Biochemist: The target is a Flavobacteriaceae 3-hydroxyacyl-ACP dehydratase: MNLDNFYKIQSRKLVDESSLSVTLQLNDAHIIYTGHFPNHPVLPGVAMFQIIKELSEEHFNTTFFMQHVSRAKFLNLVDPFQNNVLVFQLVFQQEENTLKVKNSTTFANGVSVMQCSLVFRELC

The starting minibinder is: DDDFDFDDEEERSEVFNRIYEENGGKPSEKVFKKLVKIAKKMLKNMGKEPTEENALELIYGVR

Structure prediction before any mutation:
Amino acid sequence: MNLDNFYKIQSRKLVDESSLSVTLQLNDAHIIYTGHFPNHPVLPGVAMFQIIKELSEEHFNTTFFMQHVSRAKFLNLVDPFQNNVLVFQLVFQQEENTLKVKNSTTFANGVSVMQCSLVFRELC
Amino acid sequence: DDDFDFDDEEERSEVFNRIYEENGGKPSEKVFKKLVKIAKKMLKNMGKEPTEENALELIYGVR
Repeated sequence: MNLDNFYKIQSRKLVDESSLSVTLQLNDAHIIYTGHFPNHPVLPGVAMFQIIKELSEEHFNTTFFMQHVSRAKFLNLVDPFQNNVLVFQLVFQQEENTLKVKNSTTFANGVSVMQCSLVFRELC
Repeated sequence: DDDFDFDDEEERSEVFNRIYEENGGKPSEKVFKKLVKIAKKMLKNMGKEPTEENALELIYGVR
């Protein structure tokens, strides 16, 4: 329920063997925005980490657990009533039981929103 | 990372209060609890203590 119905994927594009570009639309009617923040809807940073995890799980068809977050830079706030389309550009590096993900998130016009590096581990 | 090596709880509260001021106020209690629950699950998977302070750092991307 917390992040149920949070976004819809508009497109996925394999840029190369290890790179994925995902365009998605945030659900601007999500209950999270009624409270984060009152009268100032802002996409929470933790929601962006959750989205990246879900996009990676869908791409590799496996369950991941977030092991590490580094180099997170939030360059622009996202008000989904003003800009609800985001582009996640993900670069993957698989190692044994871990997946390293470099993320660059932009608005549809290419303006940067957030950058981070994540490490996930597989359960099985 | 001058604001992320806090000495005590009061210093951490002041940083988060500044974040709230920059964003027009605190999150509502219901929404805050949902965000904290998500963040605590991530912290547990990362082998970190699932404290509210650690959760807030993830929620606002502070580290």

Structural biologist: All structures and binding changes here are computed predictions, not laboratory measurements.

Biochemist: I only have budget for variants that improve binding. Does swapping the binder's asparagine 45 to glutamate qualify?

Structural biologist: It qualifies; predicted binding goes up, making this the current lead. In helix 2, Asn45 rests against target Phe65 and hydrogen-bonds through its backbone to Arg121. Glu45 keeps both, adding a salt bridge to target Lys53, packing against Met66 and a hydrogen bond to Met66's backbone. The longer, negative side chain probably suits this positive neighbourhood.

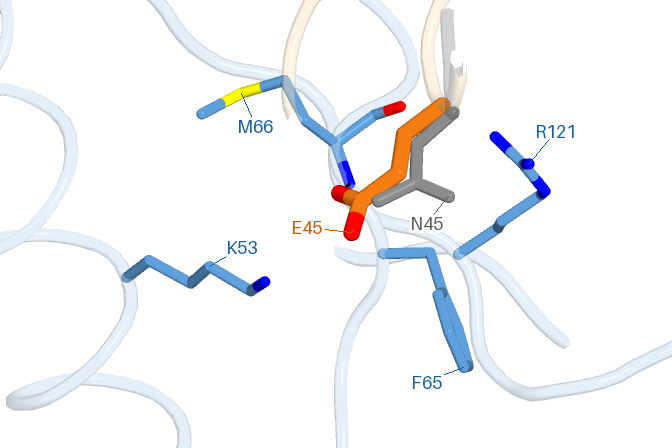
Asparagine 45 (gray) to glutamate (orange), with target Lys53, Phe65, Met66 and Arg121 in blue. Throughout, dashed lines are the polar contacts of just the one model drawn; the description keeps to bonds found in a majority of the models.

Biochemist: Would the isoleucine 19 to asparagine variant outcompete the current lead?

Structural biologist: No, it is predicted to lose badly. Ile19, in helix 1, lies against target Phe37 and His40. Asn19 meets target Leu77 instead, the binder shifts, and its Phe16 also leaves Phe37. A polar amide seems a poor match for this aromatic patch.

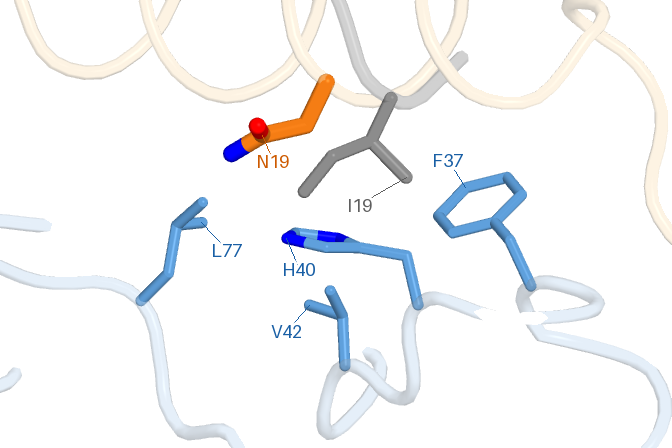
Isoleucine 19 to asparagine, with target Phe37, His40, Val42 and Leu77.

Biochemist: How does isoleucine 19 to valine stack up on binding?

Structural biologist: Behind the current lead, in the prediction. Valine keeps target Phe37 and reaches Leu77 but loses His40, and binder Phe16 again leaves Phe37. Isoleucine's extra reach apparently matters alongside its hydrophobicity.

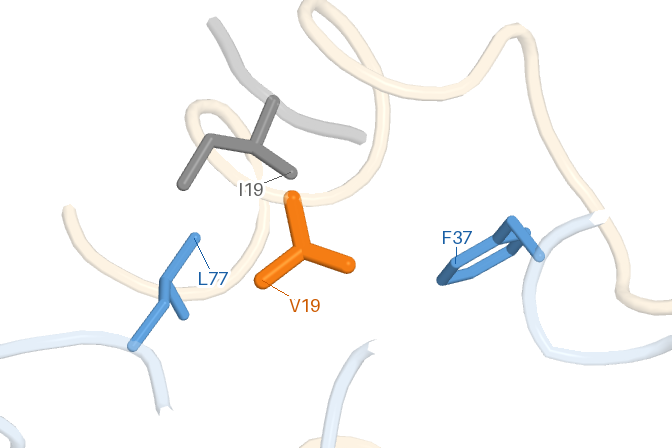
Isoleucine 19 to valine, old binder overlaid on the new pose, with target Phe37 and Leu77.

Biochemist: Does lysine 34 to arginine make the association less stable?

Structural biologist: No, modelled stability is about the same, so lysine stays. Lys34, in helix 2, leans on target Ile32, while arginine only grazes Asn2, His30 and Ile31. That lysine contact seems dispensable.

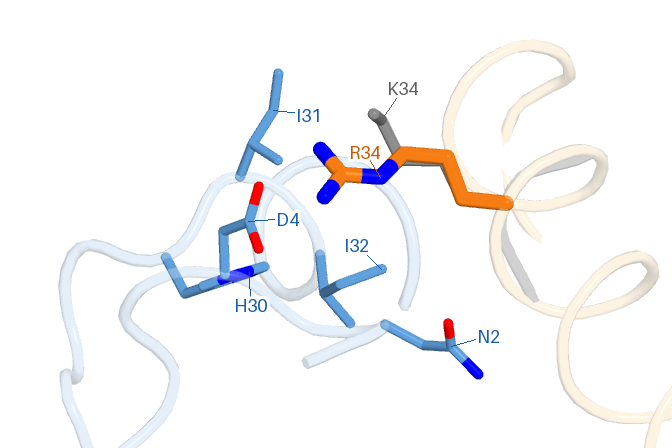
Lysine 34 to arginine, with target Asn2, His30, Ile31 and Ile32.

Biochemist: Would you expect lysine 26 to phenylalanine to destabilise the complex?

Structural biologist: Yes, I expect it to. This loop lysine only brushes target Phe37, and the new ring merely skims Phe37 and Pro38. The binder shifts, and its Arg12 loses target Phe74, Leu75 and Asn76. The local contacts don't explain that movement.

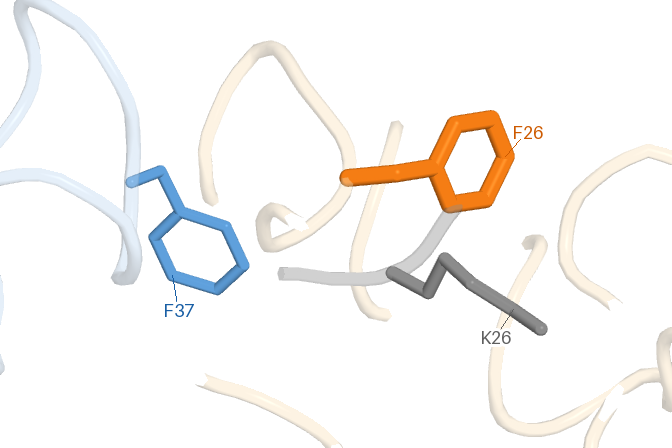
Lysine 26 to phenylalanine, with target Phe37.

Biochemist: Does aspartate 7 to histidine earn a place in my budget?

Structural biologist: It doesn't; predicted binding is flat. Asp7, in a loop, hardly reaches target Lys73, and histidine finds no lasting partner, so there seems little to lose.

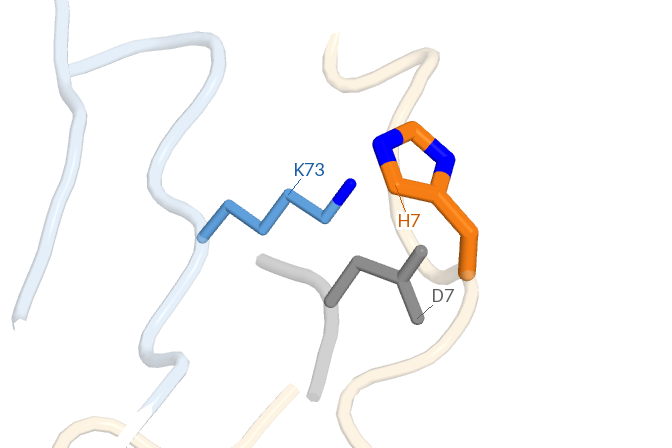
Aspartate 7 to histidine, old binder overlaid on the new pose, with target Lys73.

Biochemist: Would methionine 46 to asparagine outcompete the current lead?

Structural biologist: No, it is expected to lose by a wide margin. Met46, in helix 2, lies along target Met66, Gln67 and His68. Asparagine keeps the backbone bond to Met66 and adds a hydrogen bond to His68's backbone, but packs against Gln67 alone. Binder Glu45 also loses its Met66 packing and Arg121 bond. The added bond apparently cannot replace methionine's long nonpolar surface.

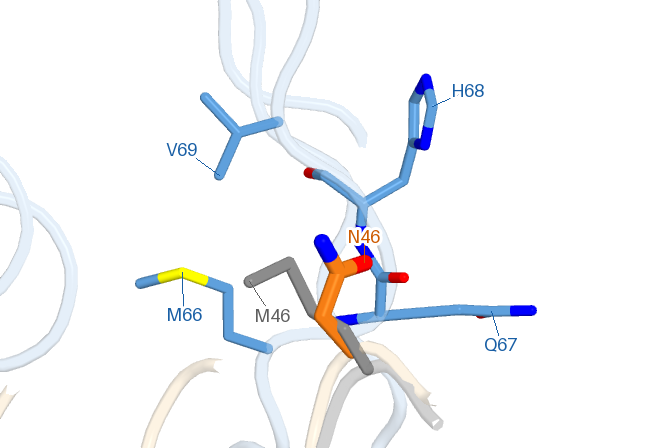
Methionine 46 to asparagine, with target Met66, Gln67, His68 and Val69.

Biochemist: How does leucine 35 to aspartate compare on binding?

Structural biologist: It is predicted to fall far behind. Leu35, in helix 2, nestles against target Ile32, His36 and Pro44. The variant cannot be placed reliably, so its contacts are unknown, but burying a charge in that largely nonpolar patch is probably costly.

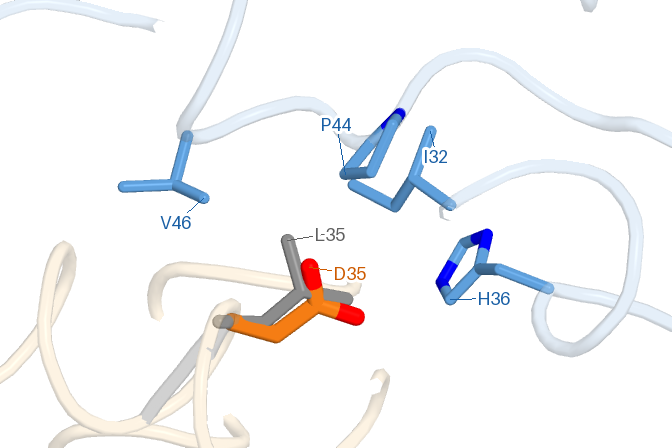
Leucine 35 to aspartate, with target Ile32, His36, Pro44 and Val46.

Biochemist: Does tyrosine 60 to glutamate weaken the association?

Structural biologist: No, the modelled association becomes more stable, and this swap joins Glu45 in the current lead. Tyr60, in helix 3, rests on target His36 and Phe37. Glutamate gives up Phe37 but stays against His36 and hydrogen-bonds to it, suggesting that the histidine favours a polar partner here.

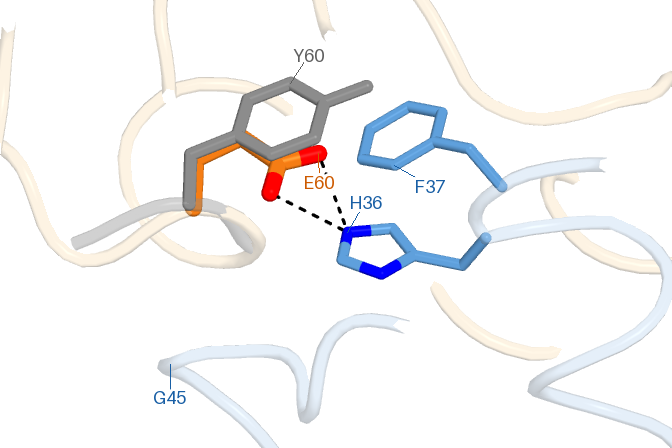
Tyrosine 60 to glutamate, with target His36, Phe37 and Gly45.

Biochemist: Would you expect glutamate 11 to aspartate to destabilise the complex?

Structural biologist: No, computed stability stays about the same. Neither residue keeps in contact with the target from this loop position, and Glu11 remains.

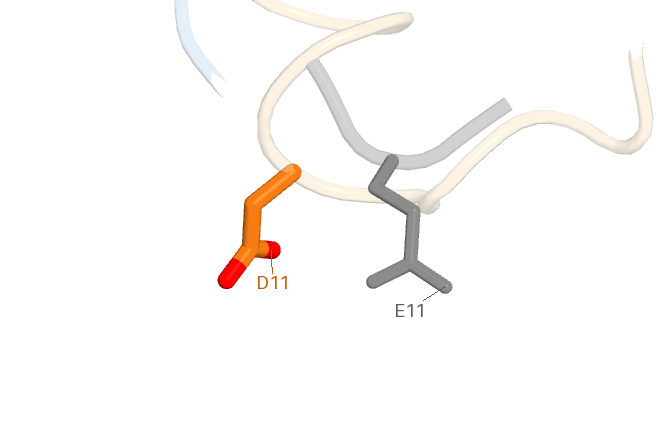
Glutamate 11 to aspartate, old binder overlaid on the new pose.

Biochemist: Does glutamate 9 to phenylalanine qualify for my budget?

Structural biologist: It does; predicted binding rises, and the swap is carried forward. Glu9 lies against target Lys73, whereas the ring reaches from the loop to Phe49, Val69 and Ala72. Binder Glu10 now contacts target Lys73 and forms a backbone hydrogen bond with Ala72. Covering that hydrophobic patch plausibly outweighs losses at binder Arg12 and Leu58.

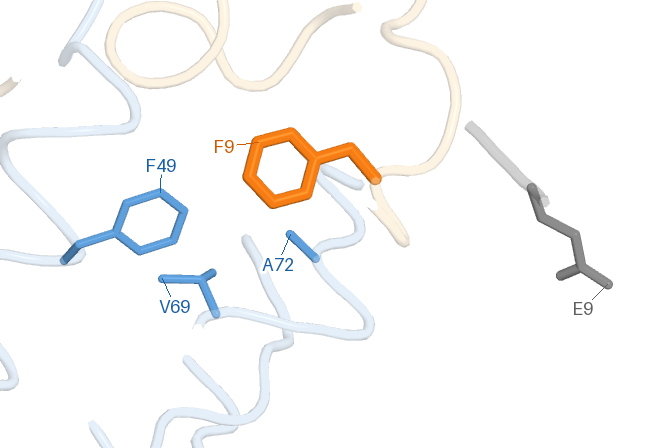
Glutamate 9 to phenylalanine, old binder overlaid on the new pose, with target Phe49, Val69 and Ala72.

Biochemist: Would proline 27 to leucine beat the current lead to the target?

Structural biologist: No, it is predicted to lose heavily. Leucine keeps proline's contact with target His36 and adds Phe37, but binder Ser28 loses its packing and backbone hydrogen bond with target Gly35. Proline's rigidity may hold this loop in shape for that bond.

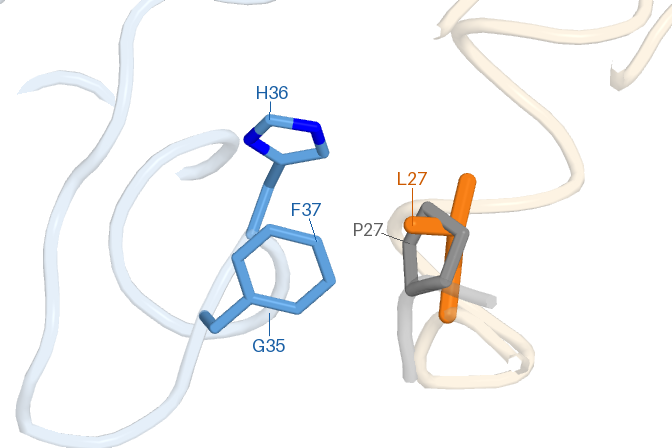
Proline 27 to leucine, with target Gly35, His36 and Phe37.

Biochemist: Where does glutamate 10 to aspartate stand on binding?

Structural biologist: Roughly level in the prediction, so Glu10 stays. Both acids bond backbone to backbone with target Ala72 and lie against Lys73, so the shorter chain appears sufficient.

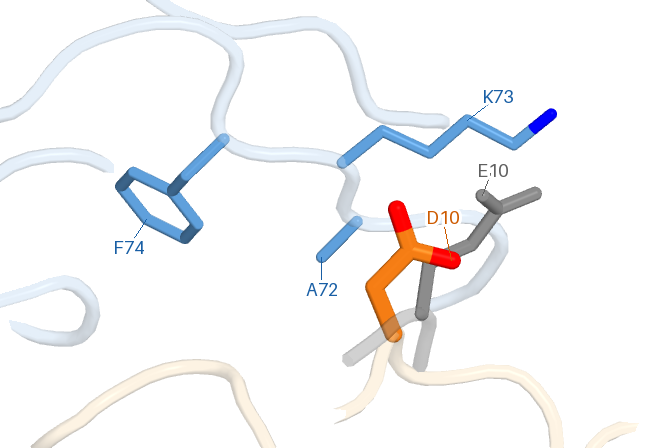
Glutamate 10 to aspartate, with target Ala72, Lys73 and Phe74.

Biochemist: Does methionine 42 to valine make the association less stable?

Structural biologist: Yes, modelled stability drops. From helix 2, Met42 spans target Val46, Phe49, Gln50 and Met66. Valine retains only Met66, and is probably too short to fill the site.

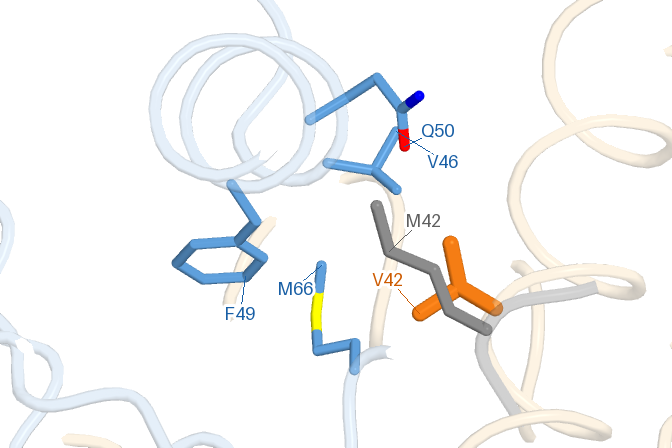
Methionine 42 to valine, with target Val46, Phe49, Gln50 and Met66.

Biochemist: Should arginine 18 to lysine destabilise the complex?

Structural biologist: No, I expect about the same stability, and Arg18 stays. The swap preserves the charge in helix 1, and neither side chain steadily engages the target.

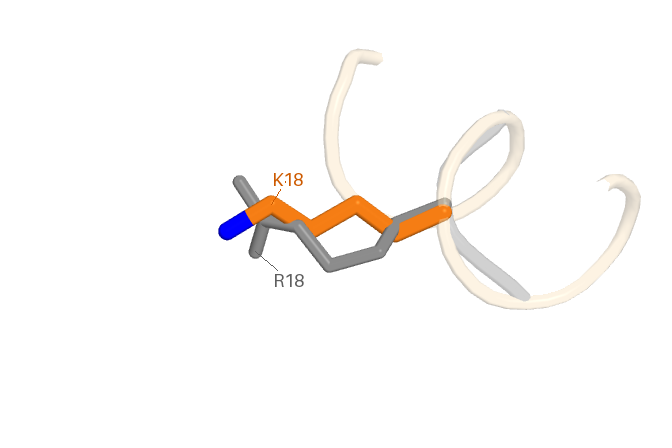
Arginine 18 to lysine, with no target residue close enough to draw.

Biochemist: Is tyrosine 20 to methionine worth my budget?

Structural biologist: It is; predicted binding goes up, and this becomes the current lead. Both helix 1 residues sit against target Phe37. Binder Glu45's salt bridge to target Lys53, which comes and goes between variants, reappears, while binder Val15 and Ser28 lose some packing. Flexible methionine may fit more easily, but the contacts don't clearly explain the gain.

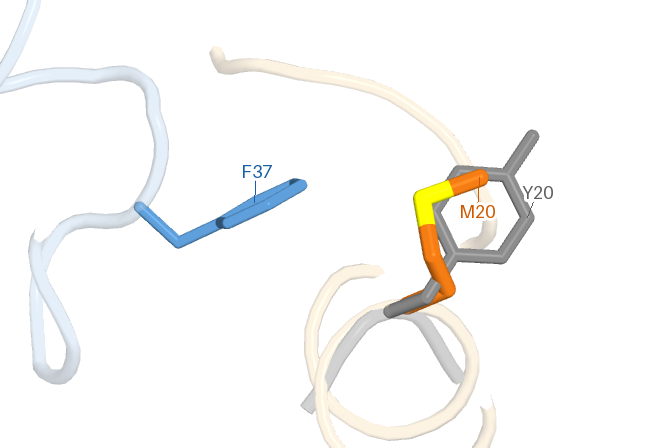
Tyrosine 20 to methionine, with target Phe37.

Biochemist: Would glutamate 10 to isoleucine outcompete the current lead?

Structural biologist: No, the prediction has it losing. Isoleucine gives up the backbone bond to target Ala72 and the contact with Lys73. Binder Asp8 also loses its backbone bond to target Arg71, and binder Phe9 leaves Val69 and Ala72. Since aspartate is tolerated, an acid near Lys73 may help seat the whole loop.

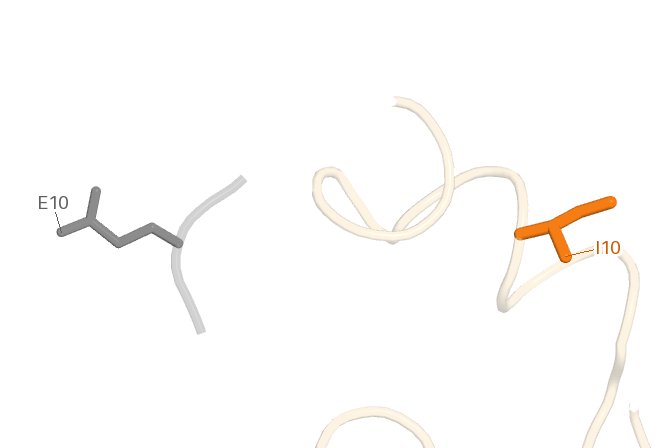
Glutamate 10 to isoleucine, old binder overlaid on the new pose.

Biochemist: Which design comes out best overall?

Structural biologist: The one combining asparagine 45 to glutamate, tyrosine 60 to glutamate, glutamate 9 to phenylalanine and tyrosine 20 to methionine. It is predicted to bind far better than the start, with a confidently modelled interface: DDDFDFDDFEERSEVFNRIMEENGGKPSEKVFKKLVKIAKKMLKEMGKEPTEENALELIEGVR

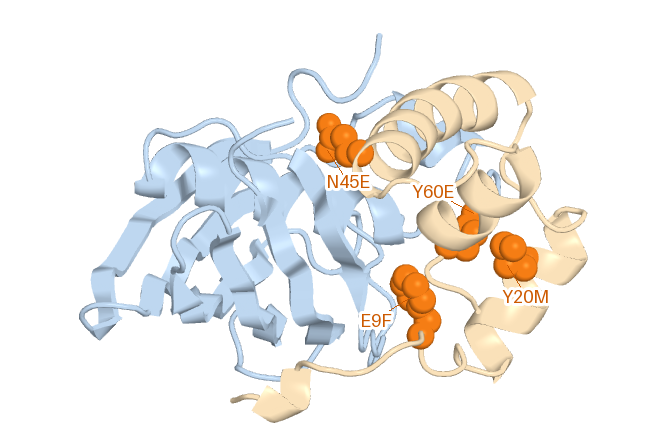
The final complex, with the target pale blue, the binder pale orange and the changed side chains as orange spheres.

Biochemist: So what does this target want from a binder?

Structural biologist: The predictions favour hydrophobic side chains with enough reach: Phe9 and Met42 around target Phe49, Ile19 and Met20 on target Phe37, Leu35 against target Ile32 and Pro44, and Met46 along target Met66 to His68. They favour acids where the target offers a partner: Glu45 by Lys53, Glu60 by His36, and glutamate or aspartate at position 10 by Lys73. They also favour Pro27, probably for loop shape.

They disfavour polar or shorter replacements at binder positions 19, 35, 42 and 46, as far as these are sampled, and indiscriminate hydrophobic swaps in loops, as at 10, 26 and 27. The swaps at 7, 11, 18 and 34 make little predicted difference.